Nanobody design against an EF-hand protein from Didymodactylos carnosus

The site on this EF-hand domain-containing protein from Didymodactylos carnosus posed a mixed chemical problem. Its helices presented aromatic and aliphatic side chains among many acidic ones, so a binder had to cover a greasy surface while accommodating the charges around it. All structures were modelled, and all effects on binding were computed from those models rather than measured.

Target sequence: MGVSGEVSQSEMLEINRSFREFDQDKNGYITRDEVKECLKKANVRALDAIVDHTLKEMDHSGDGRVSYAEYLKFMTAVYLGEHSDLKRQ

Starting nanobody: QVKLEESGGGLVQAGGSLRLSCAASGRVMGVIQKGWFRQTPGKERELVAAIFHQSWEQHYADSVKGRFTISRDNAKSTVYLQMNSLKPEDTAVYYCAAQMTMVVPKYWGPGTQVTVSS

In silico complex, binder last:
């Protein structure tokens, strides 16, 4: 029997908050430049390959940016996977 | 709330090895990836290695490829950095970071000093 579920209300709020943190232009997409700008504000130098891989894992449409729908889908899977890991005990 | 704590740092001669560990004292949720960063005075923190939560794919800075290995414990939220063939230029404070939303960490440890003498 498969596990089906939804993220909690607090998890949904965190997903929305983090998306807004990256989408500073409020155009509904997270771009490579926005990610790099957030890293710069945090005084962190990351590898282009890691940034690109992270975006690629979320960018299902392949258009080089991450829409809210793509981000939501990806983060929902992350939370639900963590819920399933906890229940396997 | 959530605390990360690094261990395993210290003084080592060039060519030596160290293994860093990162333990969490709380449960970190929403993790896309975990990573190790390092910093020398006057410079920004640079990403050394990252491991993706779902795929377990590993990424390394060019300066450490072939020498450092990141790994994680399946049953625990512990991340390791095995550092081999250490060089004086690896001298830095090493930080564990978690909940790397789009590679921007949310949680950091206090850091552990690694010093490599020639």
């Amino acid at each position: 029997m498969g596990v089906s579920g939804e993220v909690s209300q607090s998890e949904m709020l965190e997903i929305n908050r983090s998306f807004r943190e990256f989408d500073q232009d409020k155009n509904g997409y997270i771009t490579r430049d926005e990610v790099k700008e957030c890293l710069k504000k945090a005084n962190v130098r990351a590898l282009d390959a890691i940034v690109d891989h992270t975006l690629k894992e979320m960018d299902h449409s392949g258009d080089g940016r991450v829409s809210y729908a793509e981000y939501l889908k990806f983060m929902t899977a992350v939370y639900l996977g963590e819920h399933s890991d906890l229940k396997r005990q | 709330q959530v605390k990360l704590e690094e261990s395993g740092g210290g003084l080592v001669q060039a060519g030596g090895s160290l293994r860093l560990s990162c333990a969490a004292s709380g449960r970190v949720m929403g993790v896309i990836q975990k990573g190790w960063f390092r910093q020398t005075p006057g410079k920004e923190r640079e990403l050394v290695a990252a491991i993706f939560h779902q795929s377990w794919e590993q990424h390394y800075a060019d300066s450490v490829k072939g020498r450092f290995t990141i790994s994680r414990d399946n049953a625990k939220s512990t991340v390791y950095l095995q550092m081999n063939s250490l060089k004086p230029e690896d001298t830095a404070v090493y930080y564990c970071a978690a909940q790397m939303t789009m590679v921007v960490p949310k949680y950091w440890g206090p850091g552990t000093q690694v010093t490599v003498s020639s």

Numbering runs sequentially along each chain, with no antibody scheme, and every mutation is in the binder. At the start, CDR3 lay against the target's hydrophobic residues, CDR1 reached target F74 through L86, CDR2 faced target I50 through E57, and the framework met the target loop around V44.

After G30D+Q33I+T101S, the binder was predicted to hold the target more loosely than the starting design did. Binder G30 and V31 lost their backbone hydrogen bonds to target E82, I33 could not replace the glutamine's hydrogen bond to target T54, and S101 gave up the threonine's packing against target F22 and Y71. Any of these losses could have contributed.

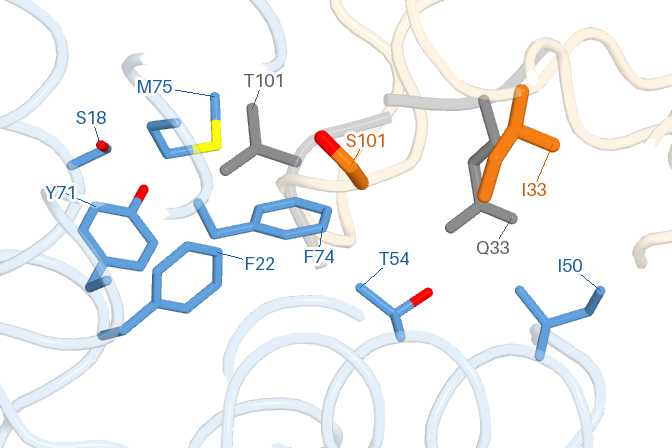
T101S and Q33I near target F22, T54, Y71 and M75, with old side chains gray, new ones orange and target residues blue. Throughout, dashed lines are the polar contacts of just the one model drawn; only those that persist from model to model count as bonds in the text.

The binder was next altered by K106L, and its predicted grip was greatly loosened. The CDR3 lysine had formed a salt bridge with target E14, despite the like charge of target R17 nearby. Leucine cannot pair with a carboxylate, which may be why no reliable pose emerged.

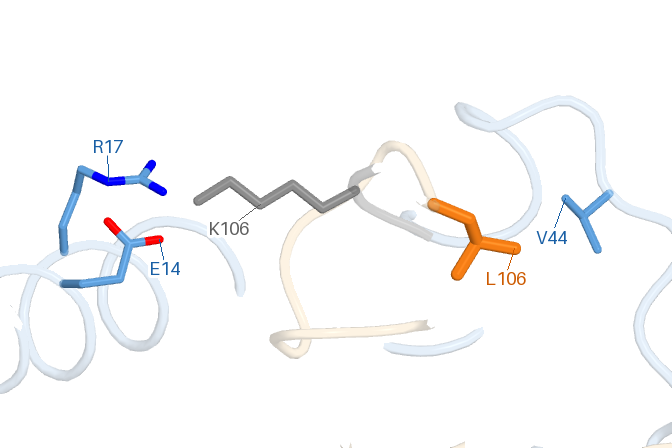
K106L with target E14, R17 and V44.

H59M+T101V+K106R produced tighter predicted binding and became the working design. Each position kept its partners: M59 in CDR2 lay against target I50 and H53, V101 against target F22 and Y71, and R106 paired with target E14. The first two mutations put less polar side chains on largely hydrophobic surfaces and the third preserved the charge, but the gain could not be assigned to any one.

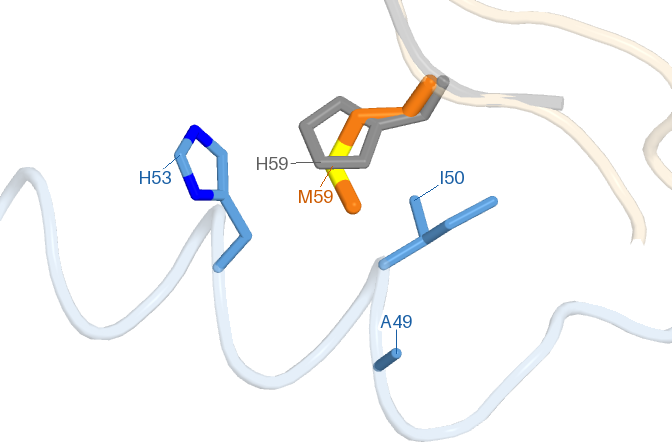
H59M beside target A49, I50 and H53.

On a quick computed pass, R106L seemed to hurt binding severely. The salt bridge to target E14 was again removed, and again the complex could not be modelled with confidence. Leucine had now fared badly in place of both lysine and arginine, suggesting that their shared positive charge mattered.

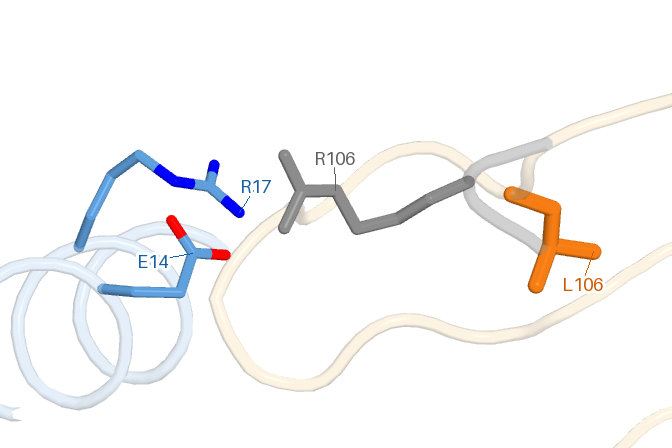
R106L laid onto the earlier design's pose, with target E14 and R17.

The bottom line on G30D alone was poorer predicted binding. The aspartate only grazed target Y79, both CDR1 backbone hydrogen bonds to target E82 disappeared, and binder I32 left target M75. A carboxylate may have been unwelcome near the acidic E82, or the loop may have needed glycine's conformational freedom.

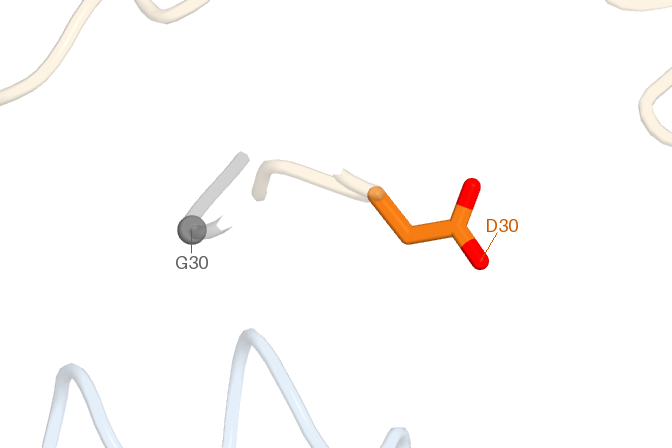
G30D with the old binder laid onto the new pose, where no target residue is close enough to be drawn.

Following M29G, the complex showed essentially unchanged predicted binding, and the working design stood. The CDR1 methionine had rested on target E82, whereas glycine only brushed that residue and target Y79. This side chain apparently contributed little.

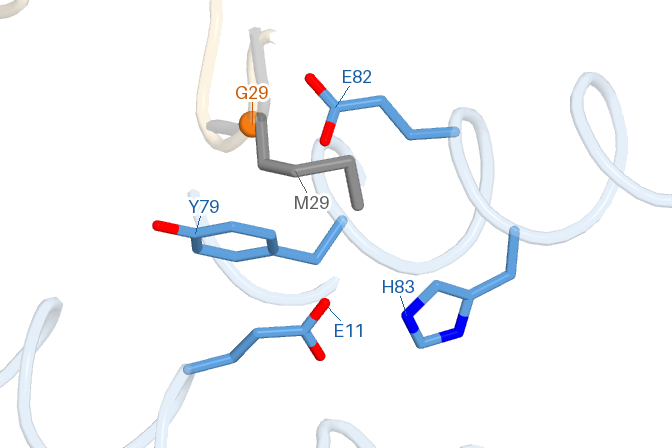
M29G near target Y79, E82 and H83.

After F52N, the binder was expected to hold on about as tightly as the working design, and the mutation was not kept. The CDR2 ring had covered target H53, T54 and E57. Asparagine instead hydrogen-bonded to that glutamate, while binder Q99 gained a hydrogen bond to target E14. These polar contacts may have offset the packing lost here and in CDR1.

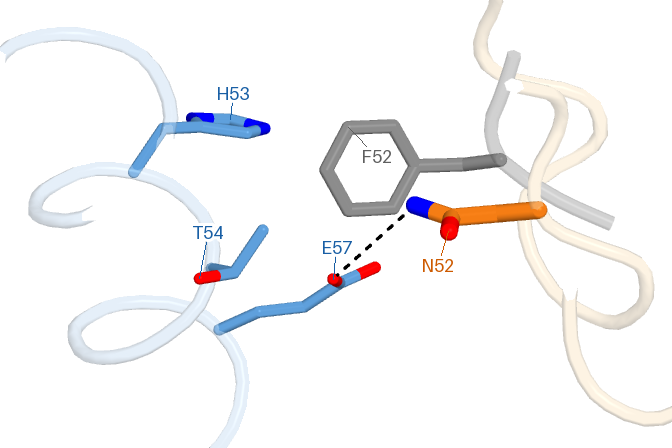
F52N with target H53, T54 and E57.

The binder was then altered by M102A, which loosened its modelled grip. This CDR3 methionine had reached into a pocket lined by target F22, I30, V35, T54, L55, M58, V66 and Y71. Alanine touched only F22, probably leaving empty a hydrophobic space that the long, flexible side chain had filled.

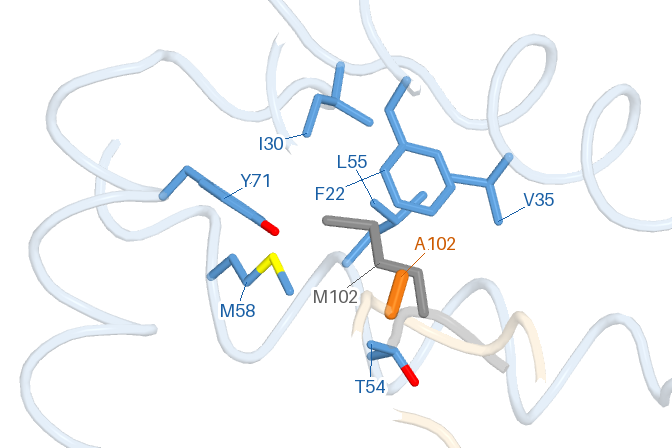
M102A amid target F22, I30, V35, L55, M58 and Y71.

V104L, compared with the working design, produced tighter predicted binding and was carried forward. Valine had contacted target F22, C38 and L39, and leucine kept F22 and L39. Nearby, binder V103 moved from target I50 to L39 and V51, while V101 lost target F22 and Y71. The larger side chain may have seated CDR3 better, though the contacts alone did not explain the gain.

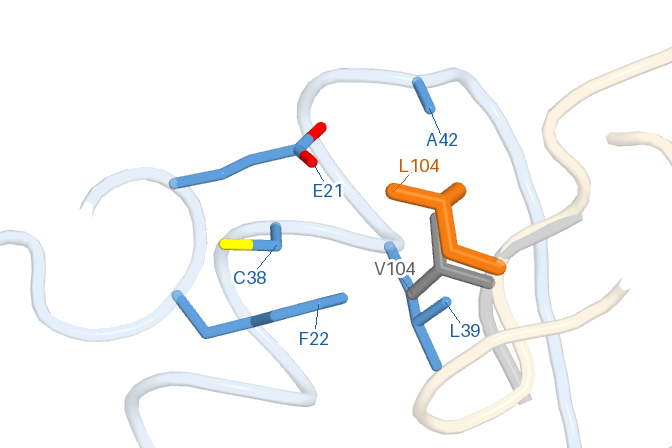
V104L beside target F22, C38 and L39.

A quick pass on S55G+V103I+R106H predicted serious harm to binding. Binder S55 had only skimmed target E57, V103 had lain against target L39 and V51, and R106 had paired with target E14. No dependable pose remained. Histidine is shorter than arginine and mostly uncharged at neutral pH, so a lost salt bridge would fit the leucine results, although the other two mutations could not be cleared.

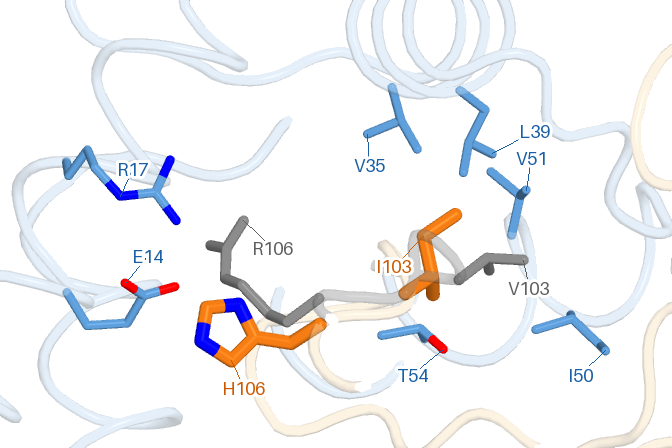
V103I and R106H with target E14, R17, L39 and V51.

For F52S, the bottom line was poorer predicted binding. Serine made no lasting contact where the ring had covered target H53, T54 and E57, and binder Q33 lost its hydrogen bond to target T54. Since asparagine had been tolerated in an earlier background, the position seemed to need a side chain that reached this helix, whether by packing or by hydrogen bonding.

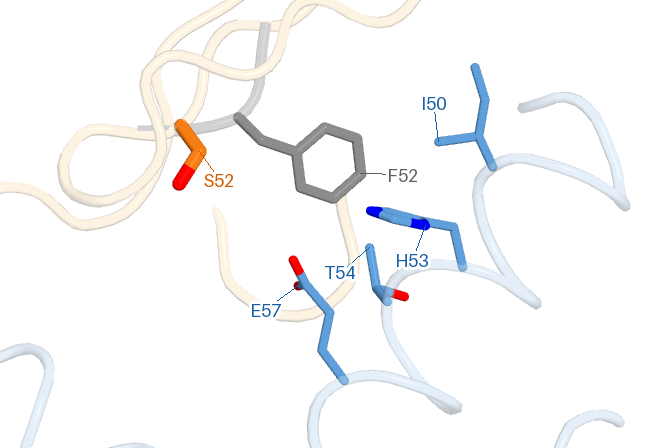
F52S facing target I50, H53, T54 and E57.

Following G30R+V31D+M102S, the complex showed badly impaired predicted binding and had no trustworthy pose. The variant put charges on both CDR1 residues whose backbone had bonded to target E82, and replaced the pocket-filling methionine with a small polar group. Single mutations at 30 and 102 had already been unfavorable, but the shares of this loss could not be separated.

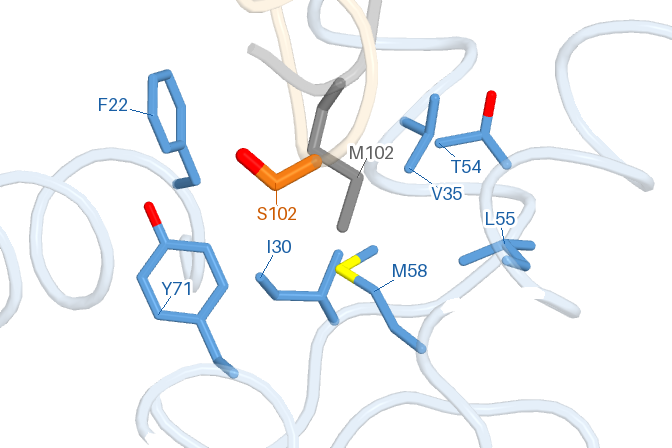
M102S amid target F22, I30, L55, M58 and Y71.

After I32Y, the modelled hold was about as tight as before, and the working design was retained. Isoleucine in CDR1 had packed against target F74 and M75, whereas the bulkier tyrosine lay on target Y79. Binder G30 lost its hydrogen bond to target E82, but V101 regained target F22 and Y71, suggesting a roughly even exchange.

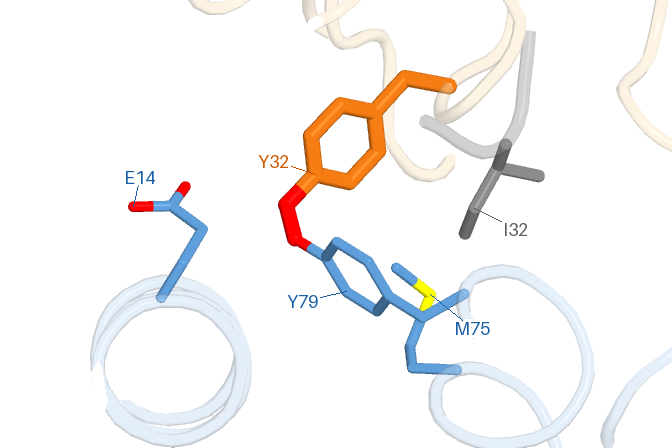
I32Y with the old binder laid onto the new pose, near target E14, M75 and Y79.

The binder was also altered by I32V. Its predicted grip tightened, and this became the working design. Valine kept target F74 and M75 with one carbon fewer. In CDR3, V101 gained target Y71 and M75, while V103 traded target L39 and V51 for I50. The smaller residue may have let the two loops settle together more comfortably on the target.

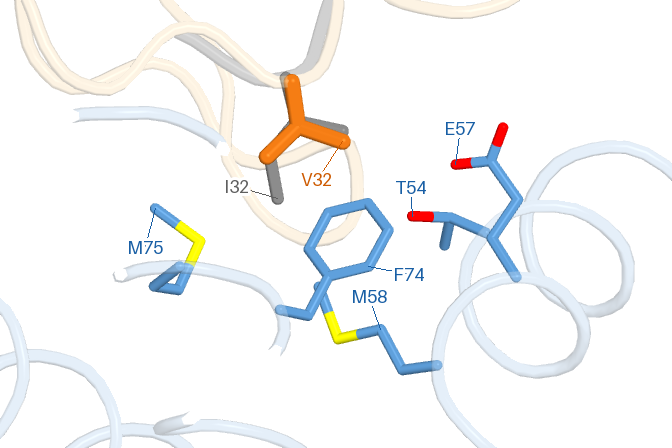
I32V near target M58, F74 and M75.

G30Y+M102Q+V103L produced far looser predicted binding than the working design, with no credible pose. It put a ring at the glycine that had bonded to target E82, an amide in place of the pocket methionine, and extra bulk where valine had met target I50 and T54. Glutamine roughly matches methionine in length but is costly to bury, making it one plausible cause among three.

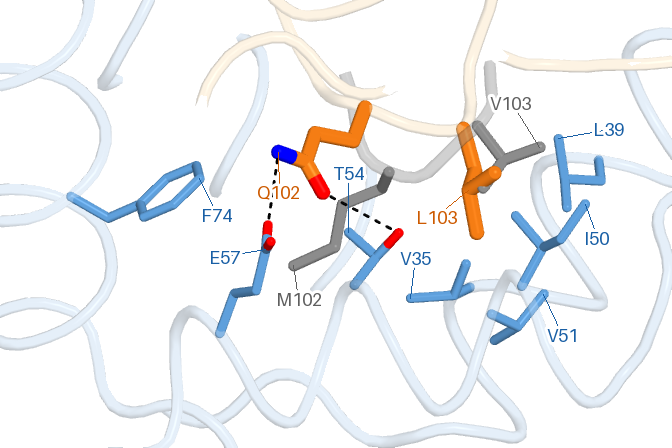
M102Q and V103L with target V35, L39, I50, V51 and T54.

On a quick pass, G30N+F52N+L104E was predicted to hurt binding heavily, and its pose could not be established. Binder G30 had bonded to target E82, F52 had covered the target helix from I50 to E57, and L104 had sat on target F22 and L39. F52N alone had earlier been neutral, so suspicion fell on the lost glycine and on a charge facing hydrophobic residues, though neither was tested alone here.

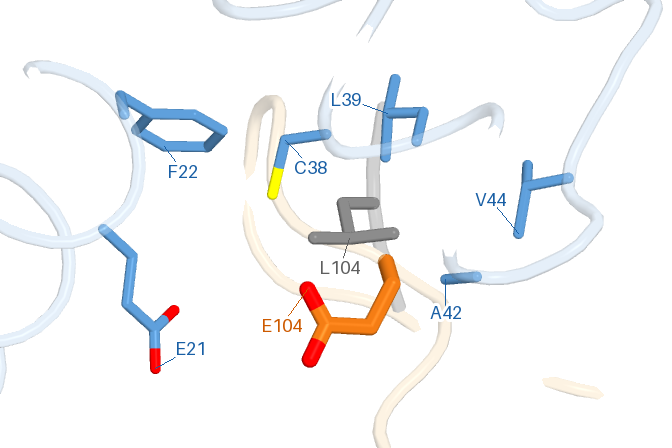
L104E near target E21, F22, C38 and L39.

The best design overall carried I32V+H59M+T101V+V104L+K106R. It was predicted to bind far better than the start, with a confidently modelled interface.

Final nanobody: QVKLEESGGGLVQAGGSLRLSCAASGRVMGVVQKGWFRQTPGKERELVAAIFHQSWEQMYADSVKGRFTISRDNAKSTVYLQMNSLKPEDTAVYYCAAQMVMVLPRYWGPGTQVTVSS

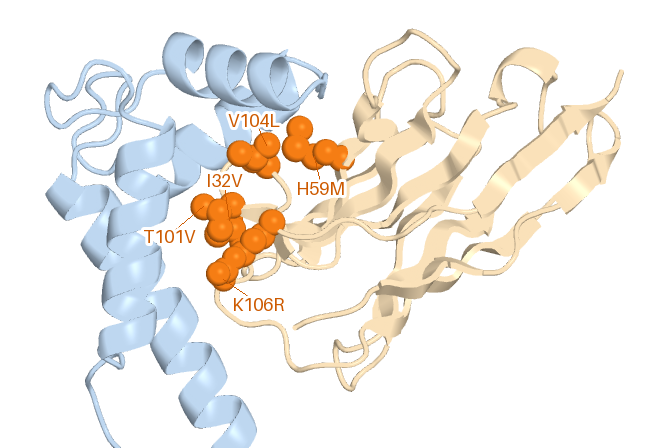
The whole final complex, with the target pale blue, the binder pale orange and side chains that differ from the start as orange spheres.

For this target, the predictions favored a hydrophobic CDR3 with a positive charge beside it: methionine at binder 102 in the pocket around target F22, L55 and M58, leucine at 104 on target F22 and L39, and arginine or lysine at 106 for target E14. In CDR1 they favored glycine at 30, with the backbone bonded to target E82, and valine at 32 against target F74 and M75. Position 52 suited phenylalanine or asparagine, while the side chain at 29 appeared dispensable. M59 and V101 were supported only as a set with R106. The framework contacts with target N43, V44 and R45 persisted but were never probed by mutation.

The predictions argued against removing the charge at 106, shrinking 102, putting aspartate at 30 or serine at 52, and, less certainly because they appeared only in combinations, placing polar groups at 102 or 104.